# Editing an antibody Fv against an actinomycete sulfurtransferase

The target is a sulfurtransferase from Actinomycetes, possibly a single domain, whose residues carry no prefix here: RALRGADEVGAGNAVVLDARAAGRYSGEHVLPTDIRSGHIPGARSAPWSENLTPDGTFLPADQLRARYRGLGVEDGADTVVYCGSGVTACHDLLALEHAGITGAALYPGSWSAWSADPSRRVATGEEPG

The starting Fv, with heavy (H:) and light (L:) chains each numbered sequentially: VH: EVQLVESGGGLVQPGGSLRLSCAASGLVDDKHYYRWVRQAPGKGLEWVSLILSKDFIDYADSVKGRFIISRHNSKNILYLQMNSLRAEDTAVYFCARNSEETNSPVWGQGTAVTVSA VL: DIQLTQSPSFLSASVGDRVTITCRASQGIYNNLAWYQQKPGRAPKLLIYAASYLQSGVPSRFSGSGSGTVFTLTISSLQPEDFATYYCQQNLLLPWTFGQGTKLEIK

Modelled complex:
């Protein structure tokens, strides 16, 4: 499993996906542990639960591929996924592999580490910012 | 408000099989993920298995190839199929539910499994 | 796998004492650490999440601190009902490993 740190995420060279629920991404739903609410600037909202059919299996590979390409993911480009604490980002990583998109990396510090560092900017709302 | 109730524990001989169930009651959200955690008599807590979705399942090395976690969609029931049981699988098995939208995992009360000749 | 080592493994103390339990991670885990209390025959009970946040309904005598690799659970004034085994657990990366436990006994 490939990993990336906050500096690599903050450099702006990768497509960054936020695996959390959309309300966490926008900042409408705030947890007590959230020092700041919102998302990493430039990140696209990619909730892990939206990878699933109603039966709880992955969407067909072509539909997953279309989903991630619609979020800006491209073959051969760096993609990094984060969430709140690291586990649901792994669901997006597996969904990317199922869609035939390899080489995506995890930011394991995720929102908790990013938002706790006052030197890092945050974004709110539905726009990547 | 969600409660988890484990069942299916009991006494079984080495090499036998047993299926544990974890039934969720109350308000249930399909954005949660589940795990099994066990505790041998007098020992600490040991992670056994996790299911995030039908296509994202993981196991502890000690049970891999012998245990199968699954989810029954129609009844919101989590299963742990335990095959080729060994004496070291003797434990109380807990079901737990996690969500990134809360920091409060929900735990069941546990079901006891004894593997003995 | 991320290893968690608790110290001490056993602790004997009197009602009213200040008790401190340490959890050390084999690698940095930011604030991704929880503390659980478990009494015999019972399910684990969450006390502290995200290293320092008190779970709802947990008495204020419990507190957590630390980040990175070293974390502590403190009970400011031990009560008879605090008799239990305490576990730390990391939730940064799967598998979500537990410390080996600290059994707290009353003198």
């Amino acid at each position: 499993r490939a990993l990336r740190g906050a500096d690599e995420v903050g450099a702006g060279n990768a497509v960054v996906l936020d695996a959390r629920a959309a309300g966490r991404y926008s900042g409408e739903h705030v947890l007590p542990t959230d020092i700041r609410s919102g998302h990493i600037p430039g990140a696209r909202s990619a909730p892990w639960s939206e990878n699933l059919t109603p039966d709880g299996t992955f969407l067909p590979a072509d539909q997953l591929r279309a989903r991630y390409r619609g979020l800006g993911v491209e073959d051969g480009a760096d993609t990094v996924v984060y969430c709140g604490s690291g586990v649901t980002a792994c669901h997006d990583l597996l969904a990317l592999e199922h869609a035939g998109i390899t080489g995506a990396a995890l930011y394991p510090g995720s929102w908790s580490a990013w938002s706790a560092d006052p030197s890092r900017r945050v974004a709110t709302g539905e726009e990547p910012g | 408000e969600v409660q988890l109730v484990e069942s299916g524990g009991g006494l079984v001989q080495p090499g036998g099989s047993l299926r544990l169930s974890c039934a969720a009651s109350g308000l249930v959200d399909d954005k949660h993920y589940y795990r099994w955690v066990r505790q041998a008599p007098g020992k600490g807590l040991e992670w056994v298995s996790l299911i995030l979705s039908k296509d994202f399942i993981d196991y502890a090395d000690s049970v891999k190839g012998r245990f199968i976690i699954s989810r029954h969609n129609s009844k919101n029931i989590l299963y742990l199929q335990m095959n080729s049981l060994r004496a070291e699988d003797t434990a109380v098995y807990f079901c737990a539910r996690n969500s990134e939208e809360t920091n409060s995992p929900v735990w069941g009360q546990g079901t006891a499994v004894t593997v003995s000749a | 796998d991320i290893q968690l080592t608790q110290s001490p493994s056993f602790l004997s103390a009197s009602v009213g004492d200040r008790v401190t339990i340490t959890c050390r991670a084999s690698q940095g885990i930011y604030n991704n650490l929880a503390w659980y209390q478990q009494k015999p025959g019972r399910a684990p009970k969450l006390l502290i999440y995200a290293a320092s946040y008190l779970q709802s309904g947990v008495p204020s005598r419990f507190s957590g601190s630390g980040s990175g690799t070293v974390f502590t659970l403190t009970i400011s004034s031990l009560q008879p009902e605090d008799f239990a085994t305490y576990y730390c657990q990391q939730n940064l990366l799967l598998p979500w490993t537990f410390g080996q436990g600290t059994k707290l006994e009353i003198k």

All structures and changes in binding are computational predictions, unconfirmed by measurement.

## 1. H:Tyr33Asn, H:Ser53Ala, L:Ala50Val, L:Tyr53Gly

H:Tyr33 in CDR-H1 rests against Val87 and Thr88, while H:Ser53 in CDR-H2 contacts target Leu52 and hydrogen-bonds to His91. Both light-chain residues, in CDR-L2, meet Thr33.

Taken together, these edits appear to strongly disfavor binding, and the starting design remains the baseline. The variant cannot be placed reliably. Losing two rings and the serine hydroxyl could be responsible, but no edit is isolated.

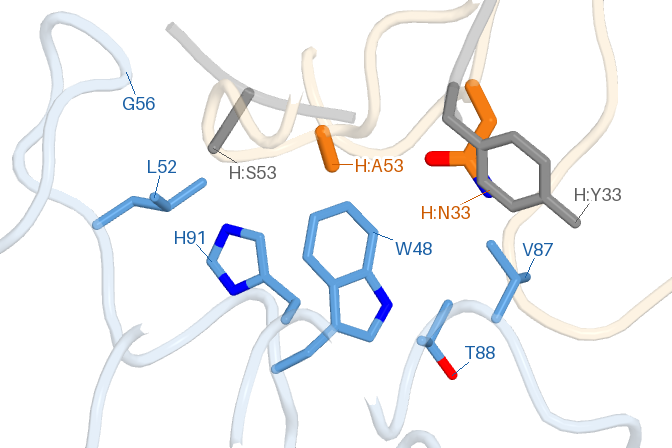
H:Ser53Ala and H:Tyr33Asn overlaid on the earlier pose, with old side chains gray, new ones orange, and target residues including Val87, Thr88 and His91 blue. Only one of the repeated predictions is pictured each time, with dashes for its possible hydrogen bonds; the discussion ignores those that don't recur across predictions.

## 2. H:Asp30Arg

H:Asp30 in CDR-H1 only grazes Trp48.

Predicted affinity goes up, and this variant becomes the baseline. The arginine reaches target Leu52, and contacts appear between H:Lys31 and Ser49, H:Glu100 and Arg20, and H:Glu101 and His29. The longer side chain probably offers leucine a nonpolar surface that aspartate cannot.

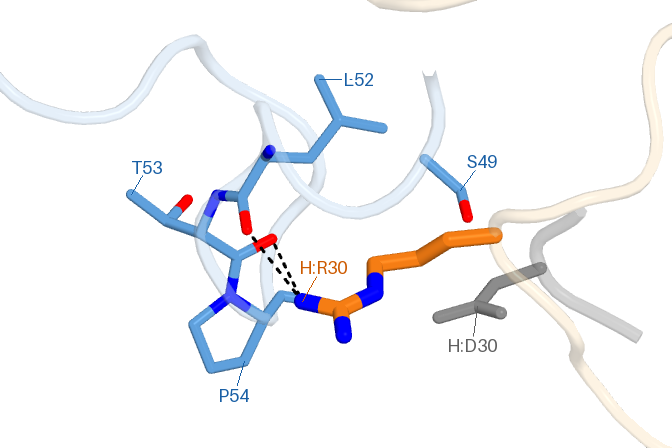
H:Asp30Arg beside target Ser49 and Leu52.

## 3. H:Glu100Arg, H:Asn103Tyr, L:Asn32Lys, L:Tyr53Phe

In CDR-H3, H:Glu100 contacts Arg20 and hydrogen-bonds with Ala21, Arg24 and Trp48, while H:Asn103 brushes Leu31 and Thr33. L:Asn32 hydrogen-bonds to Ser112, and L:Tyr53 now lies against Ile35.

With these edits, the modelled complex is much weaker, so the baseline stands. No dependable pose emerges. I suspect the charge reversal at H:100, which would bring an arginine close to Arg20 and Arg24.

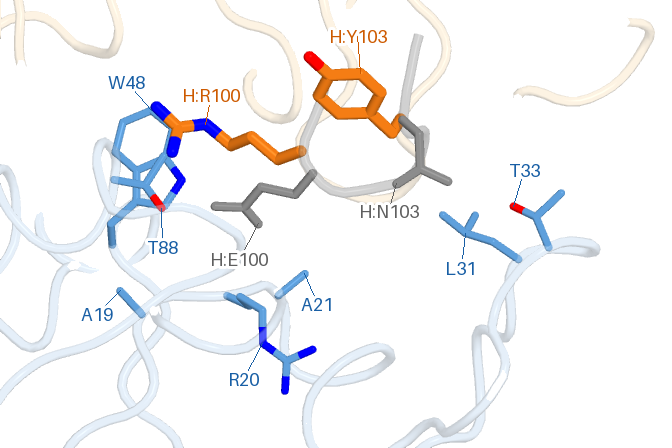
H:Glu100Arg and H:Asn103Tyr overlaid on the earlier pose, near Arg20, Leu31 and Trp48.

## 4. H:Lys54Asn, L:Tyr30Trp, L:Tyr49Thr

H:Lys54 in CDR-H2 hydrogen-bonds to the backbone of target Asp55 and Gly56 and lies along Thr57. L:Tyr30 in CDR-L1 covers Gly109 and Ala113, and framework L:Tyr49 hydrogen-bonds to Thr33.

This combination appears to disfavor binding heavily and is dropped. Its position on the target is uncertain, though the shorter asparagine and threonine may fall short of their partners.

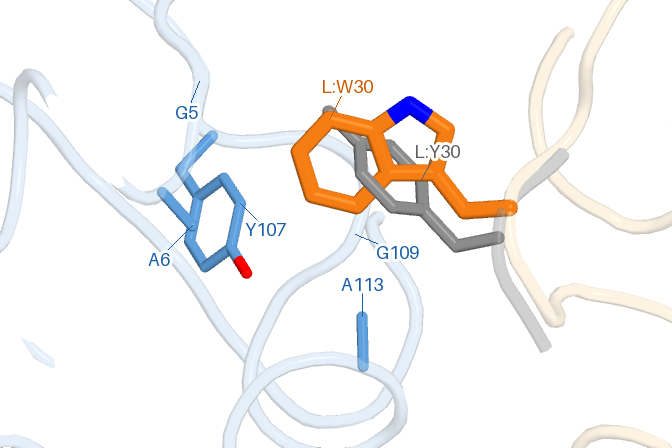
L:Tyr30Trp overlaid on the earlier pose, near Gly109 and Ala113.

## 5. H:Arg30Thr, H:Tyr33Val, L:Ala50Leu

H:Arg30 contacts target Leu52, H:Tyr33 spans Val87 and Thr88, and L:Ala50 skims Ser112.

Predicted affinity falls sharply, leaving the baseline unchanged. H:Thr30 meets Trp48 and target Leu52, but H:Val33 hardly reaches Val87 and loses Thr88. L:Leu50 settles against Ser112, while L:Asn31 loses its hydrogen bonds there. The missing ring and crowding at Ser112 are both plausible causes.

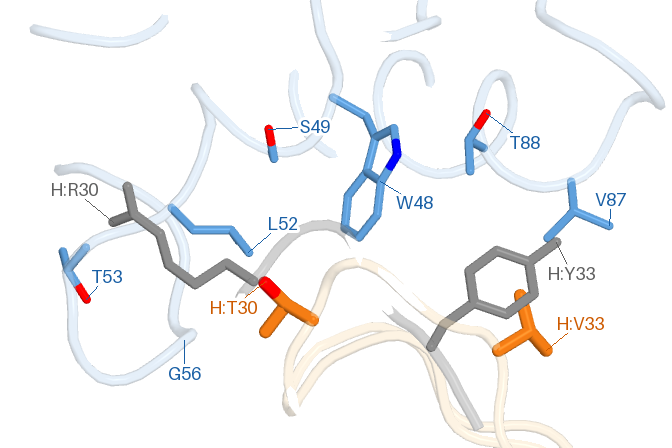
H:Arg30Thr and H:Tyr33Val with target Trp48, Leu52, Val87 and Thr88.

## 6. H:Tyr33Phe, H:Ser53Leu, H:Thr102His, L:Leu54Ile

H:Tyr33 sits on Val87 and Thr88, and H:Ser53 bonds to His91. H:Thr102 and L:Leu54 make only glancing contact, with Leu31 and Thr33 respectively.

Once these edits are introduced, the predicted complex is far weaker, and none is kept. The binding mode is unresolved. Phenylalanine preserves the ring, so my suspicion falls on H:Leu53, which is bulkier than serine and cannot hydrogen-bond to His91 through its side chain.

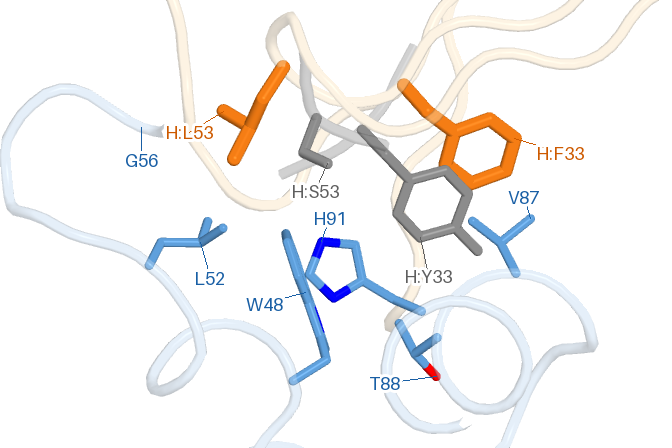
H:Ser53Leu and H:Tyr33Phe near Val87, Thr88 and His91.

## 7. H:Tyr33Arg, H:Lys54Asp, L:Tyr53Glu

These edits replace the ring over Val87 and Thr88, the lysine along target Asp55 to Thr57, and the ring against Ile35.

As a set, they appear to strongly disfavor binding, and the baseline holds. There is no trustworthy pose. Charges probably suit those nonpolar contacts poorly, and H:Asp54 might repel target Asp55.

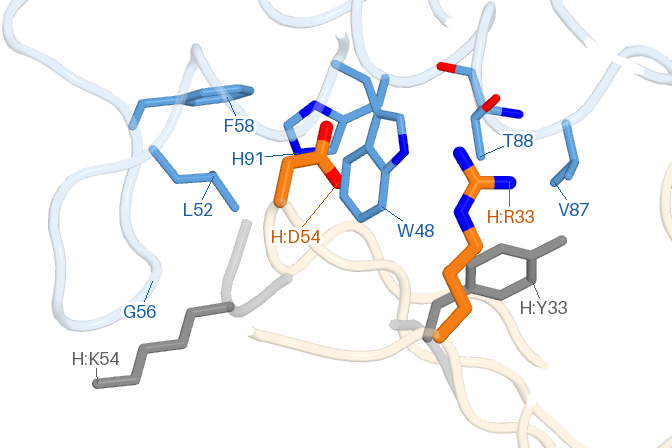
H:Lys54Asp and H:Tyr33Arg overlaid on the earlier pose, near target Gly56, Val87 and Thr88.

## 8. H:Asn103Leu, L:Tyr53Phe, L:Leu93Phe

H:Asn103 is only loosely against Leu31 and Thr33, as is L:Leu93 in CDR-L3 against Leu106 and Pro108. L:Tyr53 contacts Ile35.

Predicted affinity rises, and all three edits enter the baseline. H:Leu103 now lies against Leu31, and L:Phe93 against Arg1 and Leu106, while L:Phe53 merely brushes Thr33. L:Tyr30 trades Ala113 for Pro108. Better hydrophobic contact probably outweighs some losses, including an L:Asn31 bond to Ser112, though the credit cannot be divided.

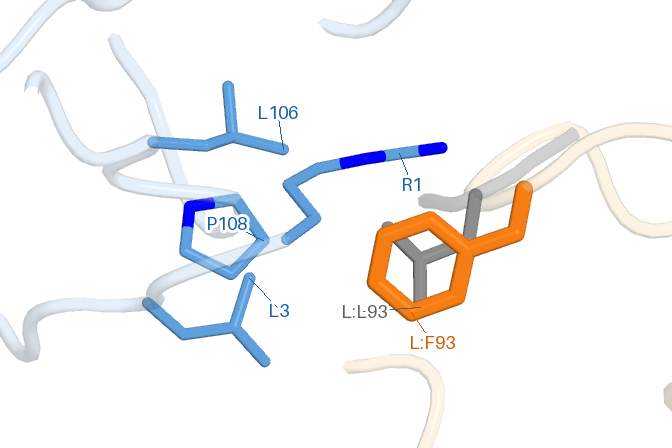
L:Leu93Phe with Arg1, Leu106 and Pro108.

## 9. H:Leu52Ile, H:Phe56Val, L:Phe93Ser

In CDR-H2, H:Leu52 nestles among Trp48, Val87, Thr88 and His91, and H:Phe56 covers Cys90, His91 and target Leu94. L:Phe93 meets Arg1 and Leu106.

With these edits, the modelled complex is much weaker, and the baseline stays. H:Ile52 loses Thr88, H:Val56 exchanges Cys90 for Phe58, and L:Ser93 makes no lasting contact. The beta-branched replacements seem to fit the helix bearing His91 less well.

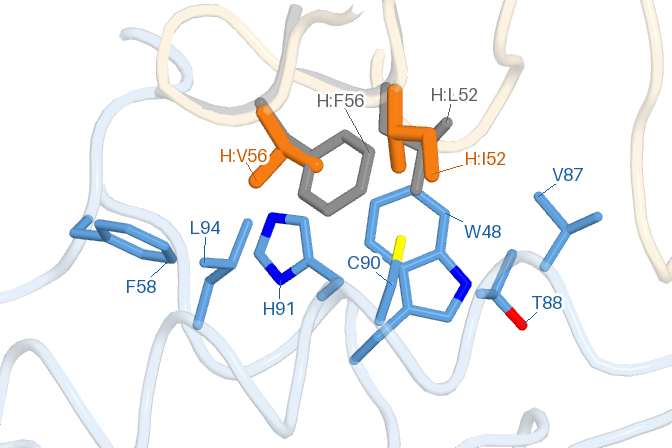
H:Leu52Ile and H:Phe56Val near Trp48, Thr88, Cys90 and His91.

## 10. H:Phe56Ile

Here the only change is to the ring over Cys90, His91 and target Leu94.

Taken on its own, H:Phe56Ile appears to strongly disfavor binding and is discarded. Isoleucine keeps His91 and Leu94 but, like valine, misses Cys90. Hydrophobicity alone seems insufficient, and the phenyl ring's flat shape and reach probably matter.

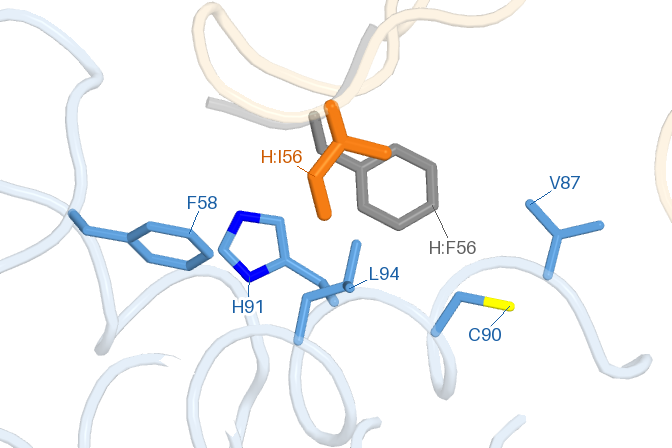
H:Phe56Ile with target Cys90, His91 and Leu94.

## 11. H:Tyr34Phe

H:Tyr34 in CDR-H1 has no persistent contact with the target.

Predicted affinity stays about the same, and the baseline keeps tyrosine. Phenylalanine makes no contact either, so the hydroxyl seems dispensable. New contacts from L:Tyr30 to Ala113 and L:Asn32 to Ser85 bring no evident benefit.

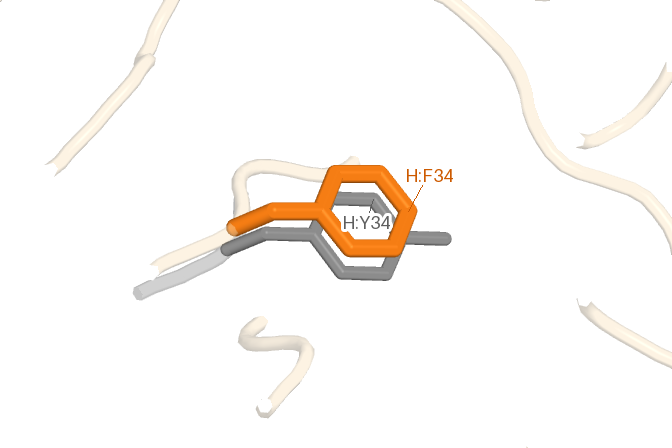
H:Tyr34Phe, with no target residue close enough to draw.

## 12. H:Lys54Asn, L:Leu54Asn, L:Trp96Tyr

H:Lys54 holds the target's Asp55 to Thr57 loop, L:Leu54 has no stable contact, and L:Trp96 in CDR-L3 leans on Val87.

When these edits are made, the predicted complex is far weaker, so they are set aside. The variant has no reliable placement. H:Lys54Asn, shared with design 4, is a suspect, but the smaller ring at Val87 could also contribute.

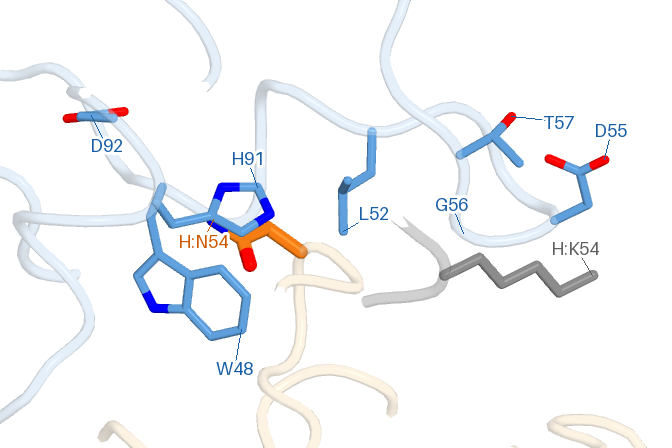
H:Lys54Asn overlaid on the earlier pose, beside target Asp55, Gly56 and Thr57.

## 13. H:Arg30Tyr

H:Arg30 lies against target Leu52 and hydrogen-bonds to its backbone.

By itself, this edit appears roughly binding-neutral, and arginine stays. Tyrosine contacts target Leu52, Asp55 and Gly56, bonding to the Asp55 backbone, while H:Glu100 swaps a bond to Arg24 for one to Trp48. This suggests that reach with a polar tip matters more at H:30 than positive charge.

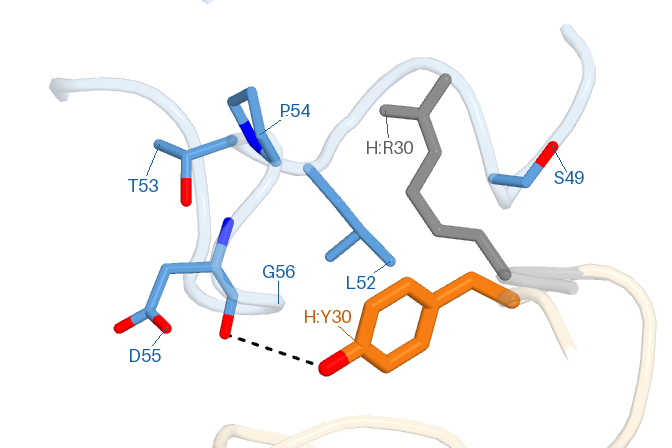
H:Arg30Tyr beside target Leu52, Asp55 and Gly56.

## 14. H:Lys31Asn, H:Ser53Asn, H:Phe56Trp, L:Leu94Phe

H:Lys31 grazes Ala21, Trp48 and Ser49, and L:Leu94 grazes Val87. H:Ser53 bonds to His91, and H:Phe56 covers Cys90, His91 and target Leu94.

Predicted affinity drops steeply, and the baseline is retained. H:Asn31 bonds to Ser49, H:Asn53 keeps the His91 bond, and L:Phe94 engages Val87. However, H:Trp56 misses Cys90, H:Leu52 loses Thr88, and H:Lys54 loses its bond to target Asp55. The larger side chains may push CDR-H2 out of position.

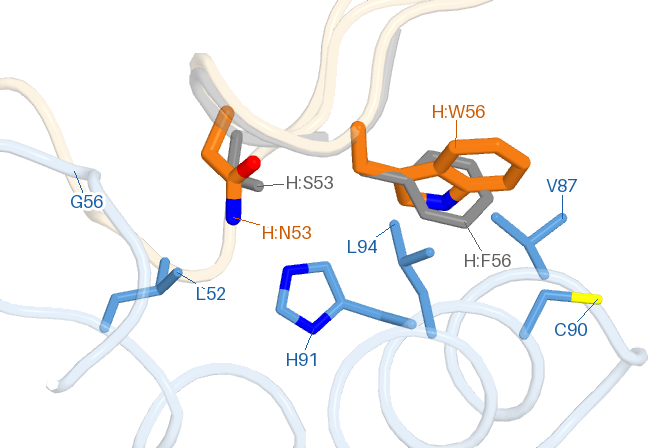
H:Phe56Trp and H:Ser53Asn near target Leu52, Cys90, His91 and Leu94.

## 15. H:Arg30Leu, H:Leu52Asn, H:Glu101Ala, L:Tyr49Phe

H:Arg30 bonds to the target Leu52 backbone, and H:Leu52 sits among Trp48, Val87, Thr88 and His91. H:Glu101 contacts Ala21, and L:Tyr49 contacts Thr33.

With these edits, the modelled complex is much weaker, and none carries forward. No convincing pose is found. Burying a polar asparagine in the largely nonpolar site of H:Leu52 is one likely cost.

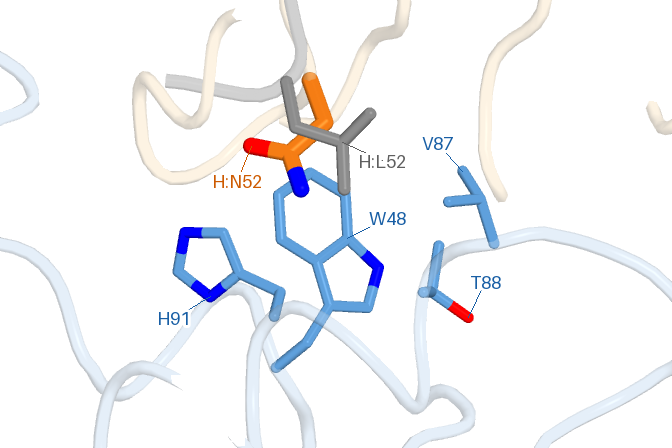
H:Leu52Asn overlaid on the earlier pose, among Trp48, Val87, Thr88 and His91.

## 16. H:Lys31Glu, L:Asn31Thr, L:Asn91Ser, L:Leu92Asn

H:Lys31 brushes Ala21, Trp48 and Ser49, and L:Asn31 hydrogen-bonds to Ser112. In CDR-L3, L:Asn91 skims Ser85 and L:Leu92 rests on Pro108.

Together, these edits appear to favor binding and become the baseline. H:Glu31 hydrogen-bonds to Trp48 and Ser49, and L:Asn92 to the backbone of Ser85 and Pro108, while H:Glu100 gains Cys83 and Gly84. L:Ser91 stays marginal, L:Thr31 lets go of Ser112, H:Tyr33 loses Val87, and L:Phe93 loses Arg1. The new hydrogen bonds plausibly explain the gain, though no edit is isolated.

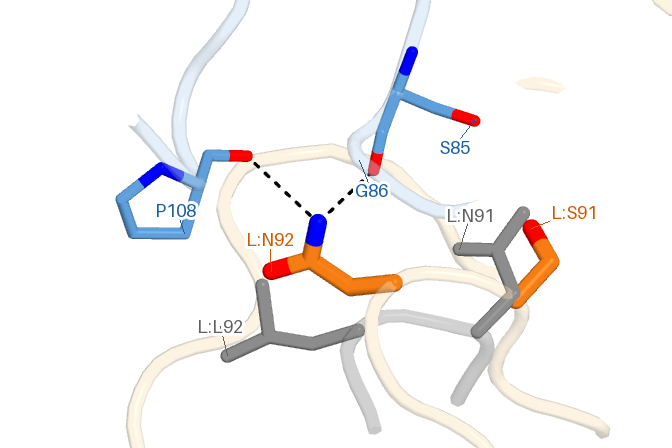
L:Leu92Asn and L:Asn91Ser with Ser85, Gly86 and Pro108.

## The resulting design

Design 16 is the best overall and also carries the edits of designs 2 and 8. It is predicted to bind far better than the start, with moderate confidence in its interface.

Its sequence is: VH: EVQLVESGGGLVQPGGSLRLSCAASGLVDREHYYRWVRQAPGKGLEWVSLILSKDFIDYADSVKGRFIISRHNSKNILYLQMNSLRAEDTAVYFCARNSEETLSPVWGQGTAVTVSA VL: DIQLTQSPSFLSASVGDRVTITCRASQGIYTNLAWYQQKPGRAPKLLIYAASFLQSGVPSRFSGSGSGTVFTLTISSLQPEDFATYYCQQSNFLPWTFGQGTKLEIK

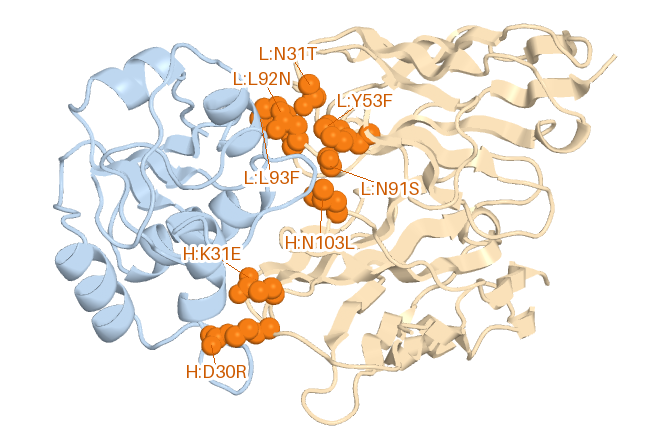
The whole final complex, target pale blue and binder pale orange, with side chains that differ from the start as orange spheres.

## What this target wants

The predictions favor a close fit to the helical surface from Val87 to target Leu94. The clearest preference is phenylalanine at H:56, the only residue tried there that reaches Cys90. H:Leu52, H:Tyr33 and L:Trp96 cover the adjoining surface, and the small, polar H:Ser53 bonds to His91. H:Lys54 forms a salt bridge with target Asp55 in the final model, while H:Glu100 hydrogen-bonds with Arg24, Gly84, Ser85 and Thr88. The case for keeping these supporting residues rests on their contacts and on combined edits.

Around that core, the predictions favor a long, polar-tipped residue at H:30, either arginine or tyrosine. More tentatively, they favor hydrogen-bonding side chains at H:31 and L:92, and hydrophobic ones at H:103 and L:93. They argue against beta-branched residues at H:56 and, less directly, against reshaping the rest of CDR-H2, putting charges on nonpolar contacts, or reversing the charge at H:54 or H:100.